Editing a minibinder against HypA

The target was the hydrogenase maturation nickel metallochaperone HypA from Thermaceae.

Target sequence: MHELGLARSILEIAEAYARREGARAIREIGLRVGALSGVEKEALEFAFEAAKQGTLAQQARLAVQWVPLVAYCEACKKEFEVASPFGIALCPVCKKPTATLEQGLELGVDYLEVE

Starting binder: DSVLEEARRRYGPIEIPLPEPPDVRIRIDFRRDRRSGRPEPIIIVFRGSRRRIYINSLRYRRLIRRAARSGDIERFLRDIIRDAREEAREYARQ

Backbone model:
Amino acid sequence: MHELGLARSILEIAEAYARREGARAIREIGLRVGALSGVEKEALEFAFEAAKQGTLAQQARLAVQWVPLVAYCEACKKEFEVASPFGIALCPVCKKPTATLEQGLELGVDYLEVE
Amino acid sequence: DSVLEEARRRYGPIEIPLPEPPDVRIRIDFRRDRRSGRPEPIIIVFRGSRRRIYINSLRYRRLIRRAARSGDIERFLRDIIRDAREEAREYARQ
């Protein structure tokens, strides 16, 4: 994914919500970014600083919440954190593999703070 | 889907005060998402001259699905209000 395009999409979403609320400025944009999102933090932060100029978010900081990879074991009915994004998710109790993910693919705006 | 439309029609914006701090208020609004056209809850926490707008399509997807299957609008509202209060308390501590 191209981080500049992502930064522009984030800003479009944030501005749309801010304008609907009649806000004059965006002070913070909260982002949820999953372990499997493919986003590089430093590249996104750099792209955001450039893309925010001339927008309602010109003075905003980007607050990134990194979301760990969590899988679900159907047999044990339990969630577990997956240590490696490149390996098979194996339940630590029953050792069965699972492809059911509860989180880790997130990529999007979670909140914005406005005035 | 029909539960969210019912919530939008019946309740409109819901205003919730917090006992502490007294200048914090919560609004829960059920608006149509511009991309999908479907109603979704928007949670807004006001603190003085600022407000935090929680965008809930990713955060509350599981609750919305449960509500759509059950049709239990009262349980859905209780769950959303509980979560909004928790977010507001967390924000107030910042």

All structures and outcomes here were computed, with each effect judged from a predicted interface and none measured.

Mutant 1 carried R51G in binder strand 4. R51 had hydrogen-bonded to the backbone of target E21, and both packed against and paired backbones with target V114. If tested, R51G should come out behind the starting design. Only the backbone pairing survived. Glycine is flexible and a poor strand former, so it may have loosened this strand. The start remained the current lead.

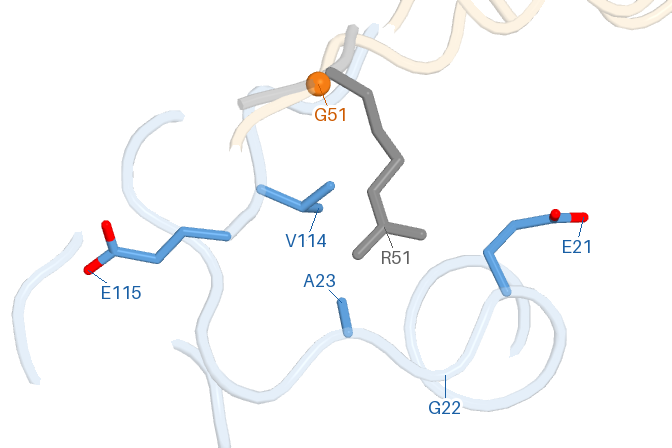
R51G near target E21 and V114, with the old side chain gray, the new one orange and target residues blue. These views use one predicted model apiece and draw its polar contacts as dashes; a bond that most other predictions lack is treated as absent in the text.

Mutant 2 combined R27W in strand 2 with R59Q in helix 2. Binder R27 had grazed target E21, and R59 had formed a salt bridge with target D110. Taken together, the edits appeared to disfavor predicted binding. Neither new residue kept a lasting contact. Removing positive charge near acidic residues may have hurt, though the cost could not be assigned to either edit.

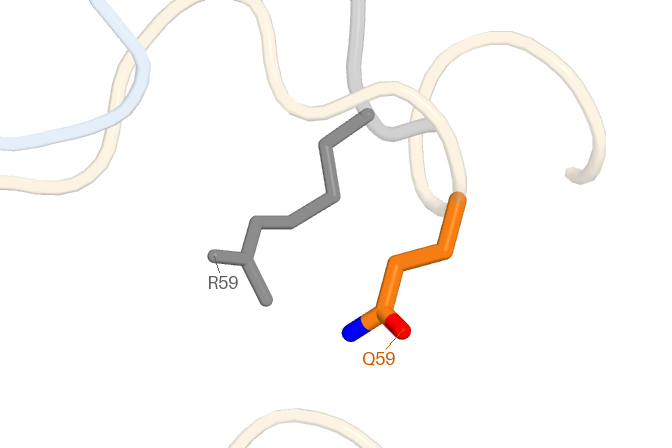
R59Q, with the old binder laid onto the new pose and no target residue close enough to draw.

Mutant 3 was I55V in strand 4. I55 had rested against target Y17, V109 and L112 and paired backbones with target D110. Its predicted affinity, set against the current lead, came out even. Valine no longer reached L112 but kept the rest, suggesting that a smaller branched hydrophobe was enough. The lead kept isoleucine.

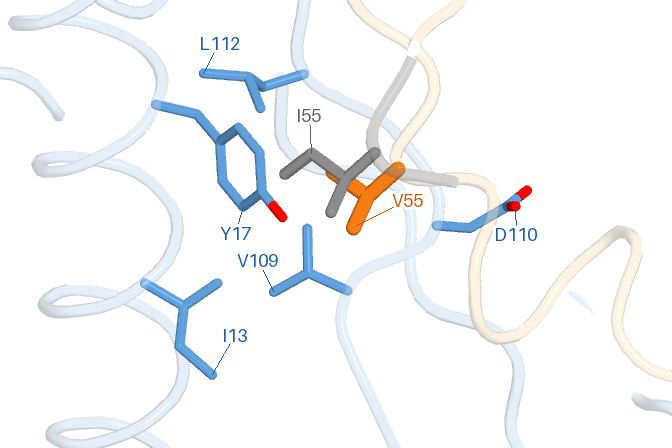
I55V among target Y17, V109, D110 and L112.

Mutant 4 joined D33N in strand 2 to Y91W in helix 3. D33 had brushed target Y17, while Y91 had lain against target E113 and hydrogen-bonded to it. The comparison predicted better binding, and this mutant became the current lead. N33 still only brushed Y17, and W91 kept both interactions. Binder R52 now packed against E113 too, although binder R59 lost its salt bridge. A broader ring or one less negative charge might have helped, but the edits were not separated.

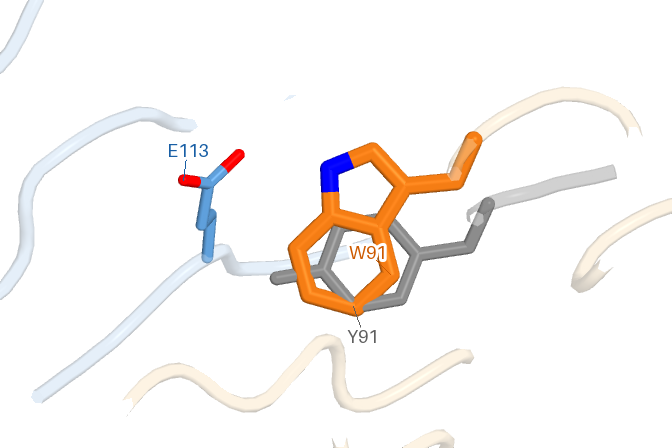
Y91W beside target E113.

Mutant 5 was Y54T in strand 4, where the tyrosine had leaned on target Y111. In a test, Y54T would be expected to finish level with the current lead. Threonine only skimmed target D110 and Y111. The aromatic contact seemed dispensable, at least with a good strand former in its place. The edit was not kept.

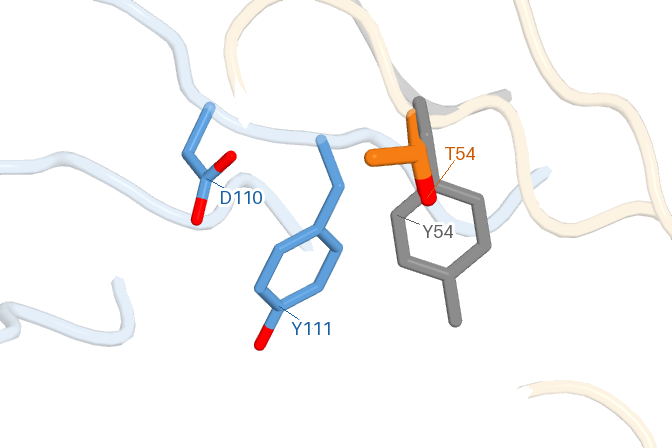
Y54T near target D110 and Y111.

Mutant 6 paired R50N in strand 4 with L58H in helix 2. R50 had formed a salt bridge with target E113, and L58 had nestled against target R32, Q103 and E106. The pair appeared binding-neutral in the prediction and was set aside. N50 just reached target V114 and E115, and H58 held no stable contact. The salt bridge from binder R59 to target D110 returned, perhaps offsetting the losses.

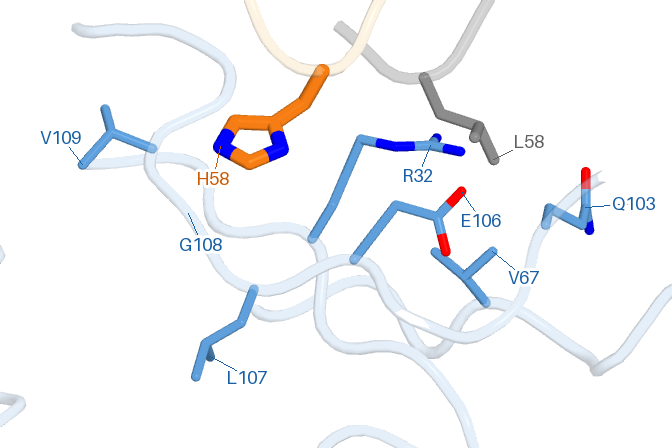
L58H near target R32, Q103 and E106.

Mutant 7 carried R52N in strand 4 and R69W in helix 2. R52 had made salt bridges to target E28 and E113 and lain along target Y111. R69 had touched target Y72 and bridged to target E102. Computed affinity fell behind the current lead. N52 contacted only E113, including a hydrogen bond to its backbone, and W69 lost touch with the target. Lost charge pairing was a plausible cause, with each edit's share unknown.

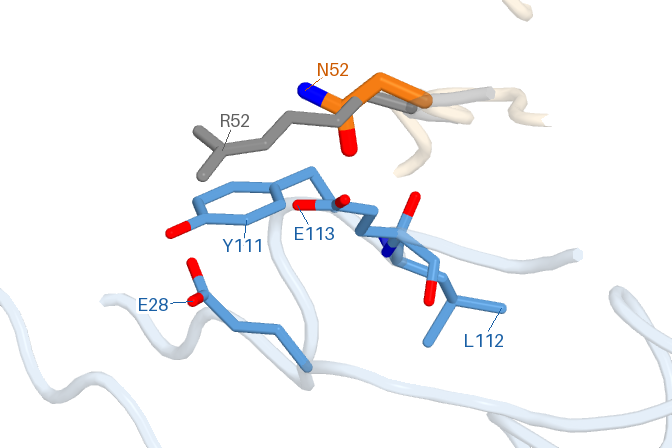
R52N near target E28, Y111 and E113.

Mutant 8 combined I42M in strand 3 with S57A in helix 2. I42 had packed against target Y17, and S57 had lightly touched target R32 and D110. The prediction was for worse binding than the current lead. M42 still met Y17, while A57 made no persistent contact. Binder R32 and R34 both let go of target R20. These changes did not single out either edit.

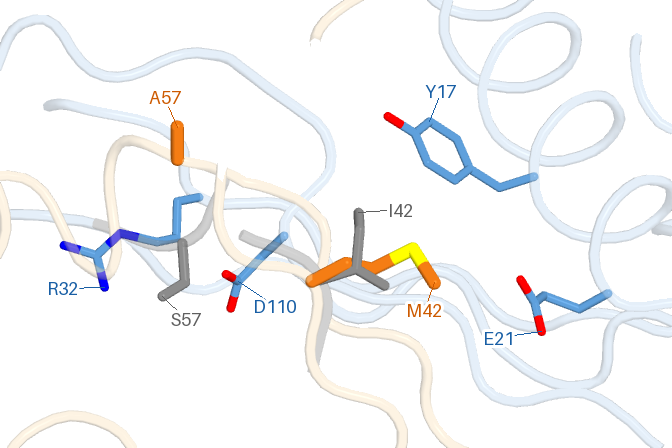
I42M and S57A with target Y17, E21, R32 and D110.

Mutant 9 was R34E, in a binder loop. R34 had lain against target R20 despite their like charges. If tested, R34E should match the current lead. Glutamate turned the repulsion into a salt bridge, but binder L58 and R62 lost contacts elsewhere. An ion pair on a loop may be worth little when water competes for both charges. The edit was not kept.

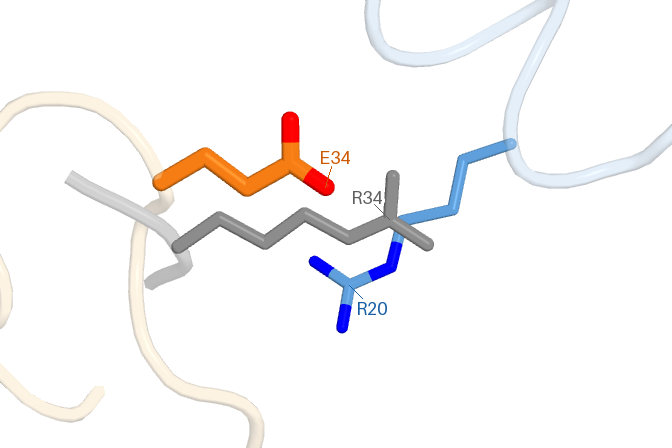
R34E beside target R20.

Mutant 10 joined R31K in strand 2 to I53V in strand 4. R31 had formed a salt bridge with target E21, close to target R20. I53 had packed against target E21 and V114 and paired backbones with target L112. Together the edits appeared to weaken modelled binding. K31 kept the salt bridge and V53 the backbone pairing, but valine fell short of V114. Looser packing was one possible cause, though lysine could not be cleared.

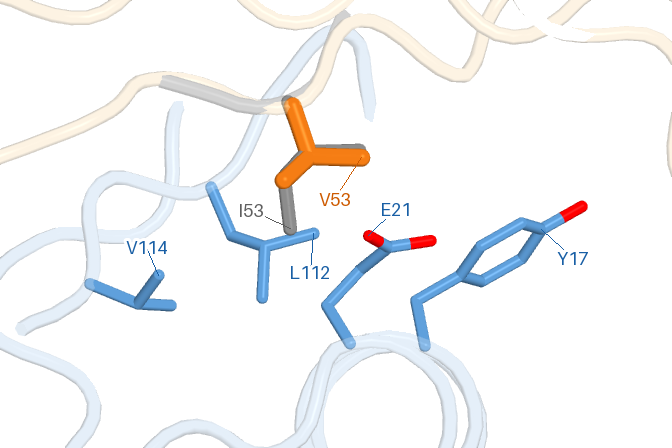
I53V among target Y17, E21, L112 and V114.

Mutant 11 was W91F in helix 3. W91 had covered target E113 and hydrogen-bonded to it. The predicted affinity of this variant came out behind the current lead. Phenylalanine still touched E113 but had no donor for the hydrogen bond, and binder R52 stopped packing there. The position seemed to prefer a ring with a polar donor, which both tyrosine and tryptophan supplied.

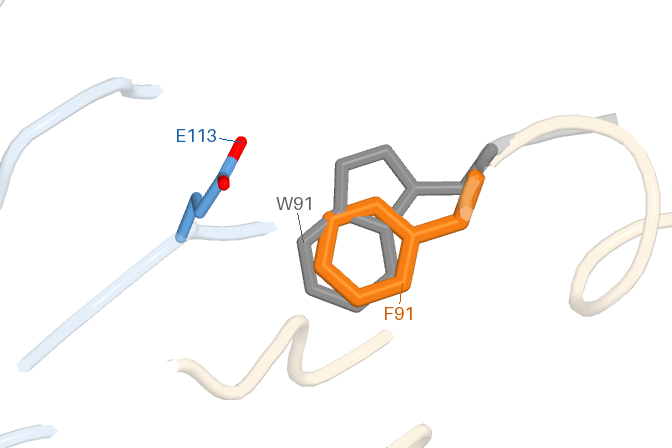
W91F beside target E113.

Mutant 12 carried L58F and R62M, both in helix 2. L58 had touched target R32, Q103 and E106, while R62 had bridged to target E79 and hydrogen-bonded to Q103. The computed comparison read as equivalent, leaving the lead unchanged. F58 stayed against R32 and E106, and M62 made no regular contact. Either the polar links mattered little or the larger ring made up for them.

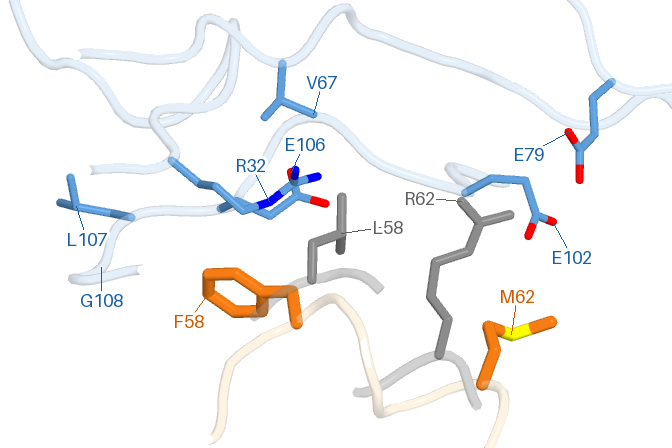
L58F and R62M near target R32, E79 and E106.

Mutant 13 paired R51E with Y54L in strand 4. R51 had engaged target V114 and the backbone of target E21, and Y54 had rested on target Y111. In a test, this pair would be expected to trail the current lead. E51 held on to V114 but put a negative charge near E21, and L54 only grazed Y111 and target D110. Since threonine had been tolerated at 54, repulsion seemed the likelier cause, though it was not isolated.

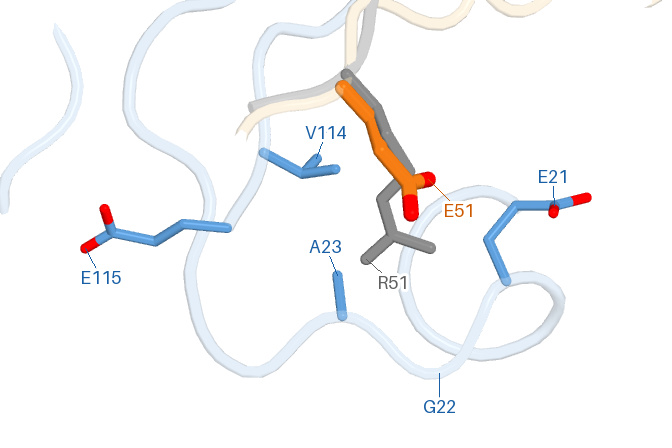
R51E near target E21, V114 and E115.

Mutant 14 combined R31L in strand 2 with Y54F in strand 4. R31 had bridged to target E21, and Y54 had packed against target Y111. The combination appeared unfavorable for predicted binding. F54 preserved the ring contact, whereas L31 lost E21 and merely brushed target R20. Binder R32 and R34 also left R20. Losing a polar partner for E21 was the more plausible explanation, but the edits came together.

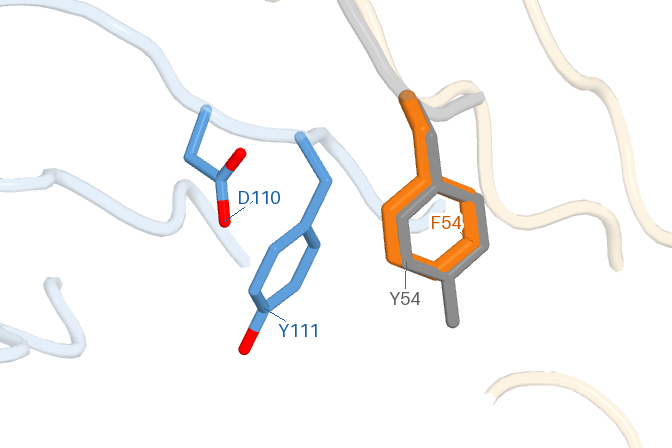
Y54F near target D110 and Y111.

Mutant 15 was R51A, replacing the strand 4 arginine that had contacted target E21 and V114. Its modelled affinity came out even with the current lead, and it was not kept. Like glycine, alanine retained only the backbone pairing with V114. Although the two were tried on different leads, the contrast suggested that backbone steadiness mattered more here than arginine's side-chain contacts.

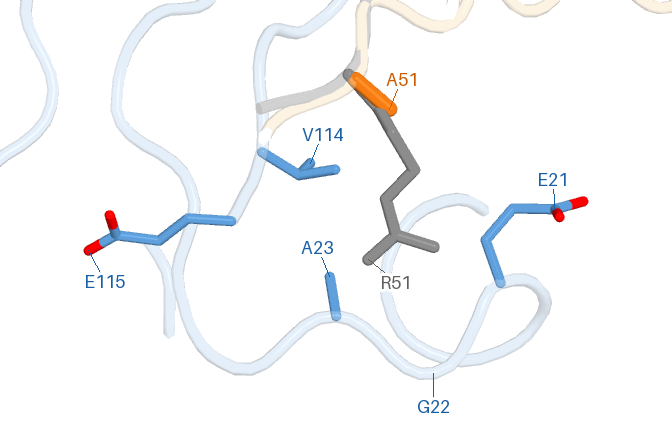
R51A near target E21 and V114.

Mutant 16 was R34Q, at the loop arginine lying against target R20. The prediction was equivalent to the current lead, which stood. Glutamine kept the contact without the repulsion. With positive, negative and neutral residues all faring alike, charge at 34 seemed to count for little.

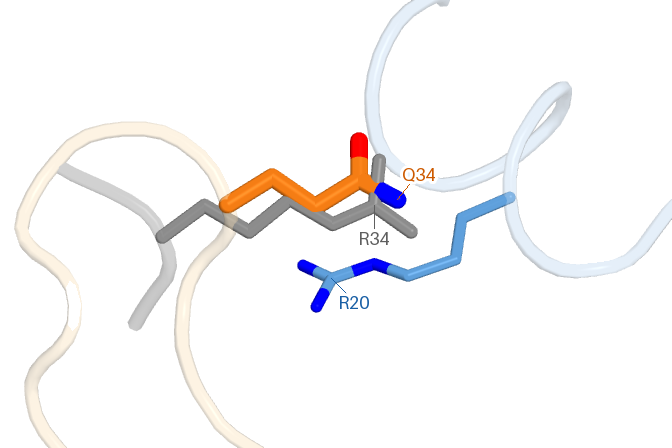
R34Q beside target R20.

Mutant 17 was N56G, at the start of helix 2, where the asparagine had no consistent target contact. If tested, N56G should come out ahead, and it became the current lead. Glycine made no contact either, but binder N33 gained a hydrogen bond to target Y17, L58 reached target G108, and R59 regained target D110. Glycine may have eased the turn out of strand 4 and let its neighbors settle, though the contacts alone did not establish this.

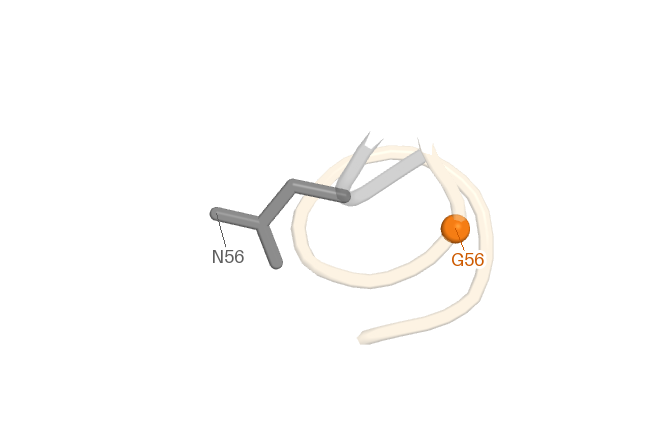
N56G, with no target residue close enough to draw.

Mutant 18 was R52D in strand 4. R52 had bridged to target E28 and E113 and packed against target Y111 and E113. Taken on its own, R52D appeared to disfavor predicted binding. Aspartate lost the salt bridges and sat near the like charge of E113, and binder W91 lost its hold on that glutamate. Along with the earlier R52N pair, this suggested that the acidic patch needed a long, positive side chain.

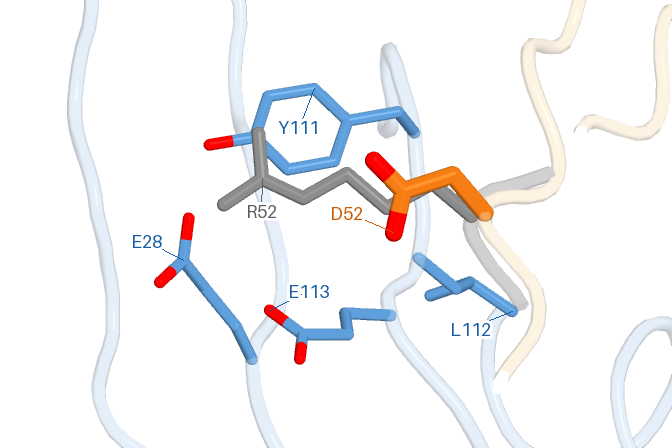
R52D near target E28, Y111 and E113.

Mutant 19 joined R31Y in strand 2 to R69E in helix 2. R31 had lain against target R20 and bridged to target E21, while R69 had contacted target Y72 and E102. Predicted affinity came out even with the current lead, and neither edit was kept. Y31 stayed against R20 and hydrogen-bonded to E21, while E69 lost its contacts. A neutral donor seemed adequate at 31, and R69 looked expendable, unless the effects cancelled.

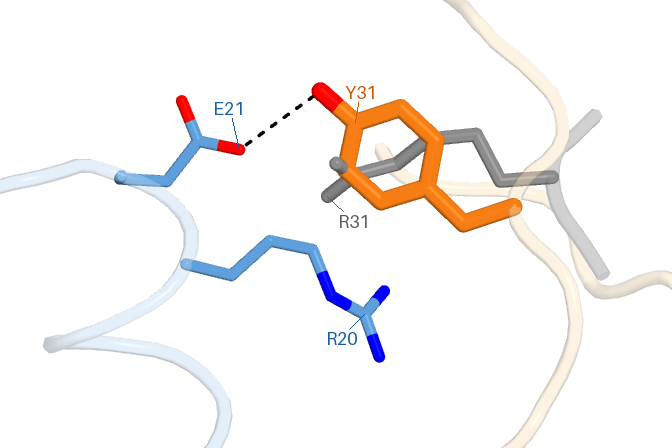
R31Y beside target R20 and E21.

The best design overall was mutant 17, carrying D33N, Y91W and N56G. It was predicted to bind far better than the start, with a confidently modelled interface.

Final binder: DSVLEEARRRYGPIEIPLPEPPDVRIRIDFRRNRRSGRPEPIIIVFRGSRRRIYIGSLRYRRLIRRAARSGDIERFLRDIIRDAREEAREWARQ

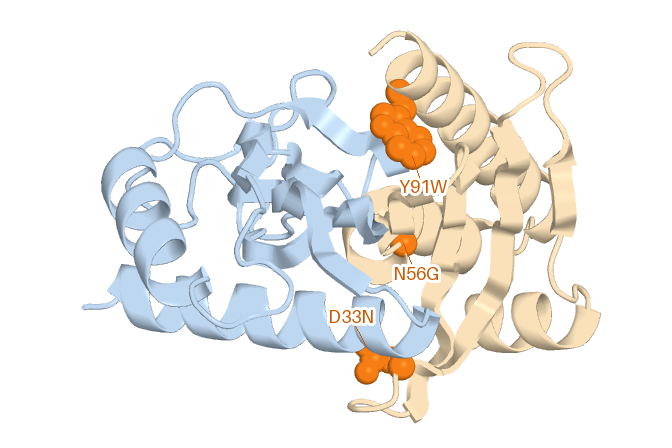
The whole final complex, with the target pale blue, the binder pale orange and side chains that differ from the start as orange spheres.

The predictions favored a binder that paired its strand with the target's, through the backbones of binder 51, 53 and 55 and target V114, L112 and D110. Hydrophobic side chains at binder 42, 53 and 55 covered the surface around target Y17, V109, L112 and V114. Valine sufficed at 55, while V53 and M42 appeared only in losing pairs. Target E113 was best served by arginine at binder 52 and a hydrogen-bonding aromatic at 91, with tryptophan in the best design. Target E21 seemed to want a long hydrogen-bond donor at binder 31. Glycine was favored at binder 56, just beyond the paired strand.

Binder 34 and 54 tolerated change, as did 50, 58, 62 and 69 within paired edits. The predictions argued against glycine at 51, aspartate at 52 and phenylalanine at 91, and less certainly against glutamate at 51 or leucine at 31.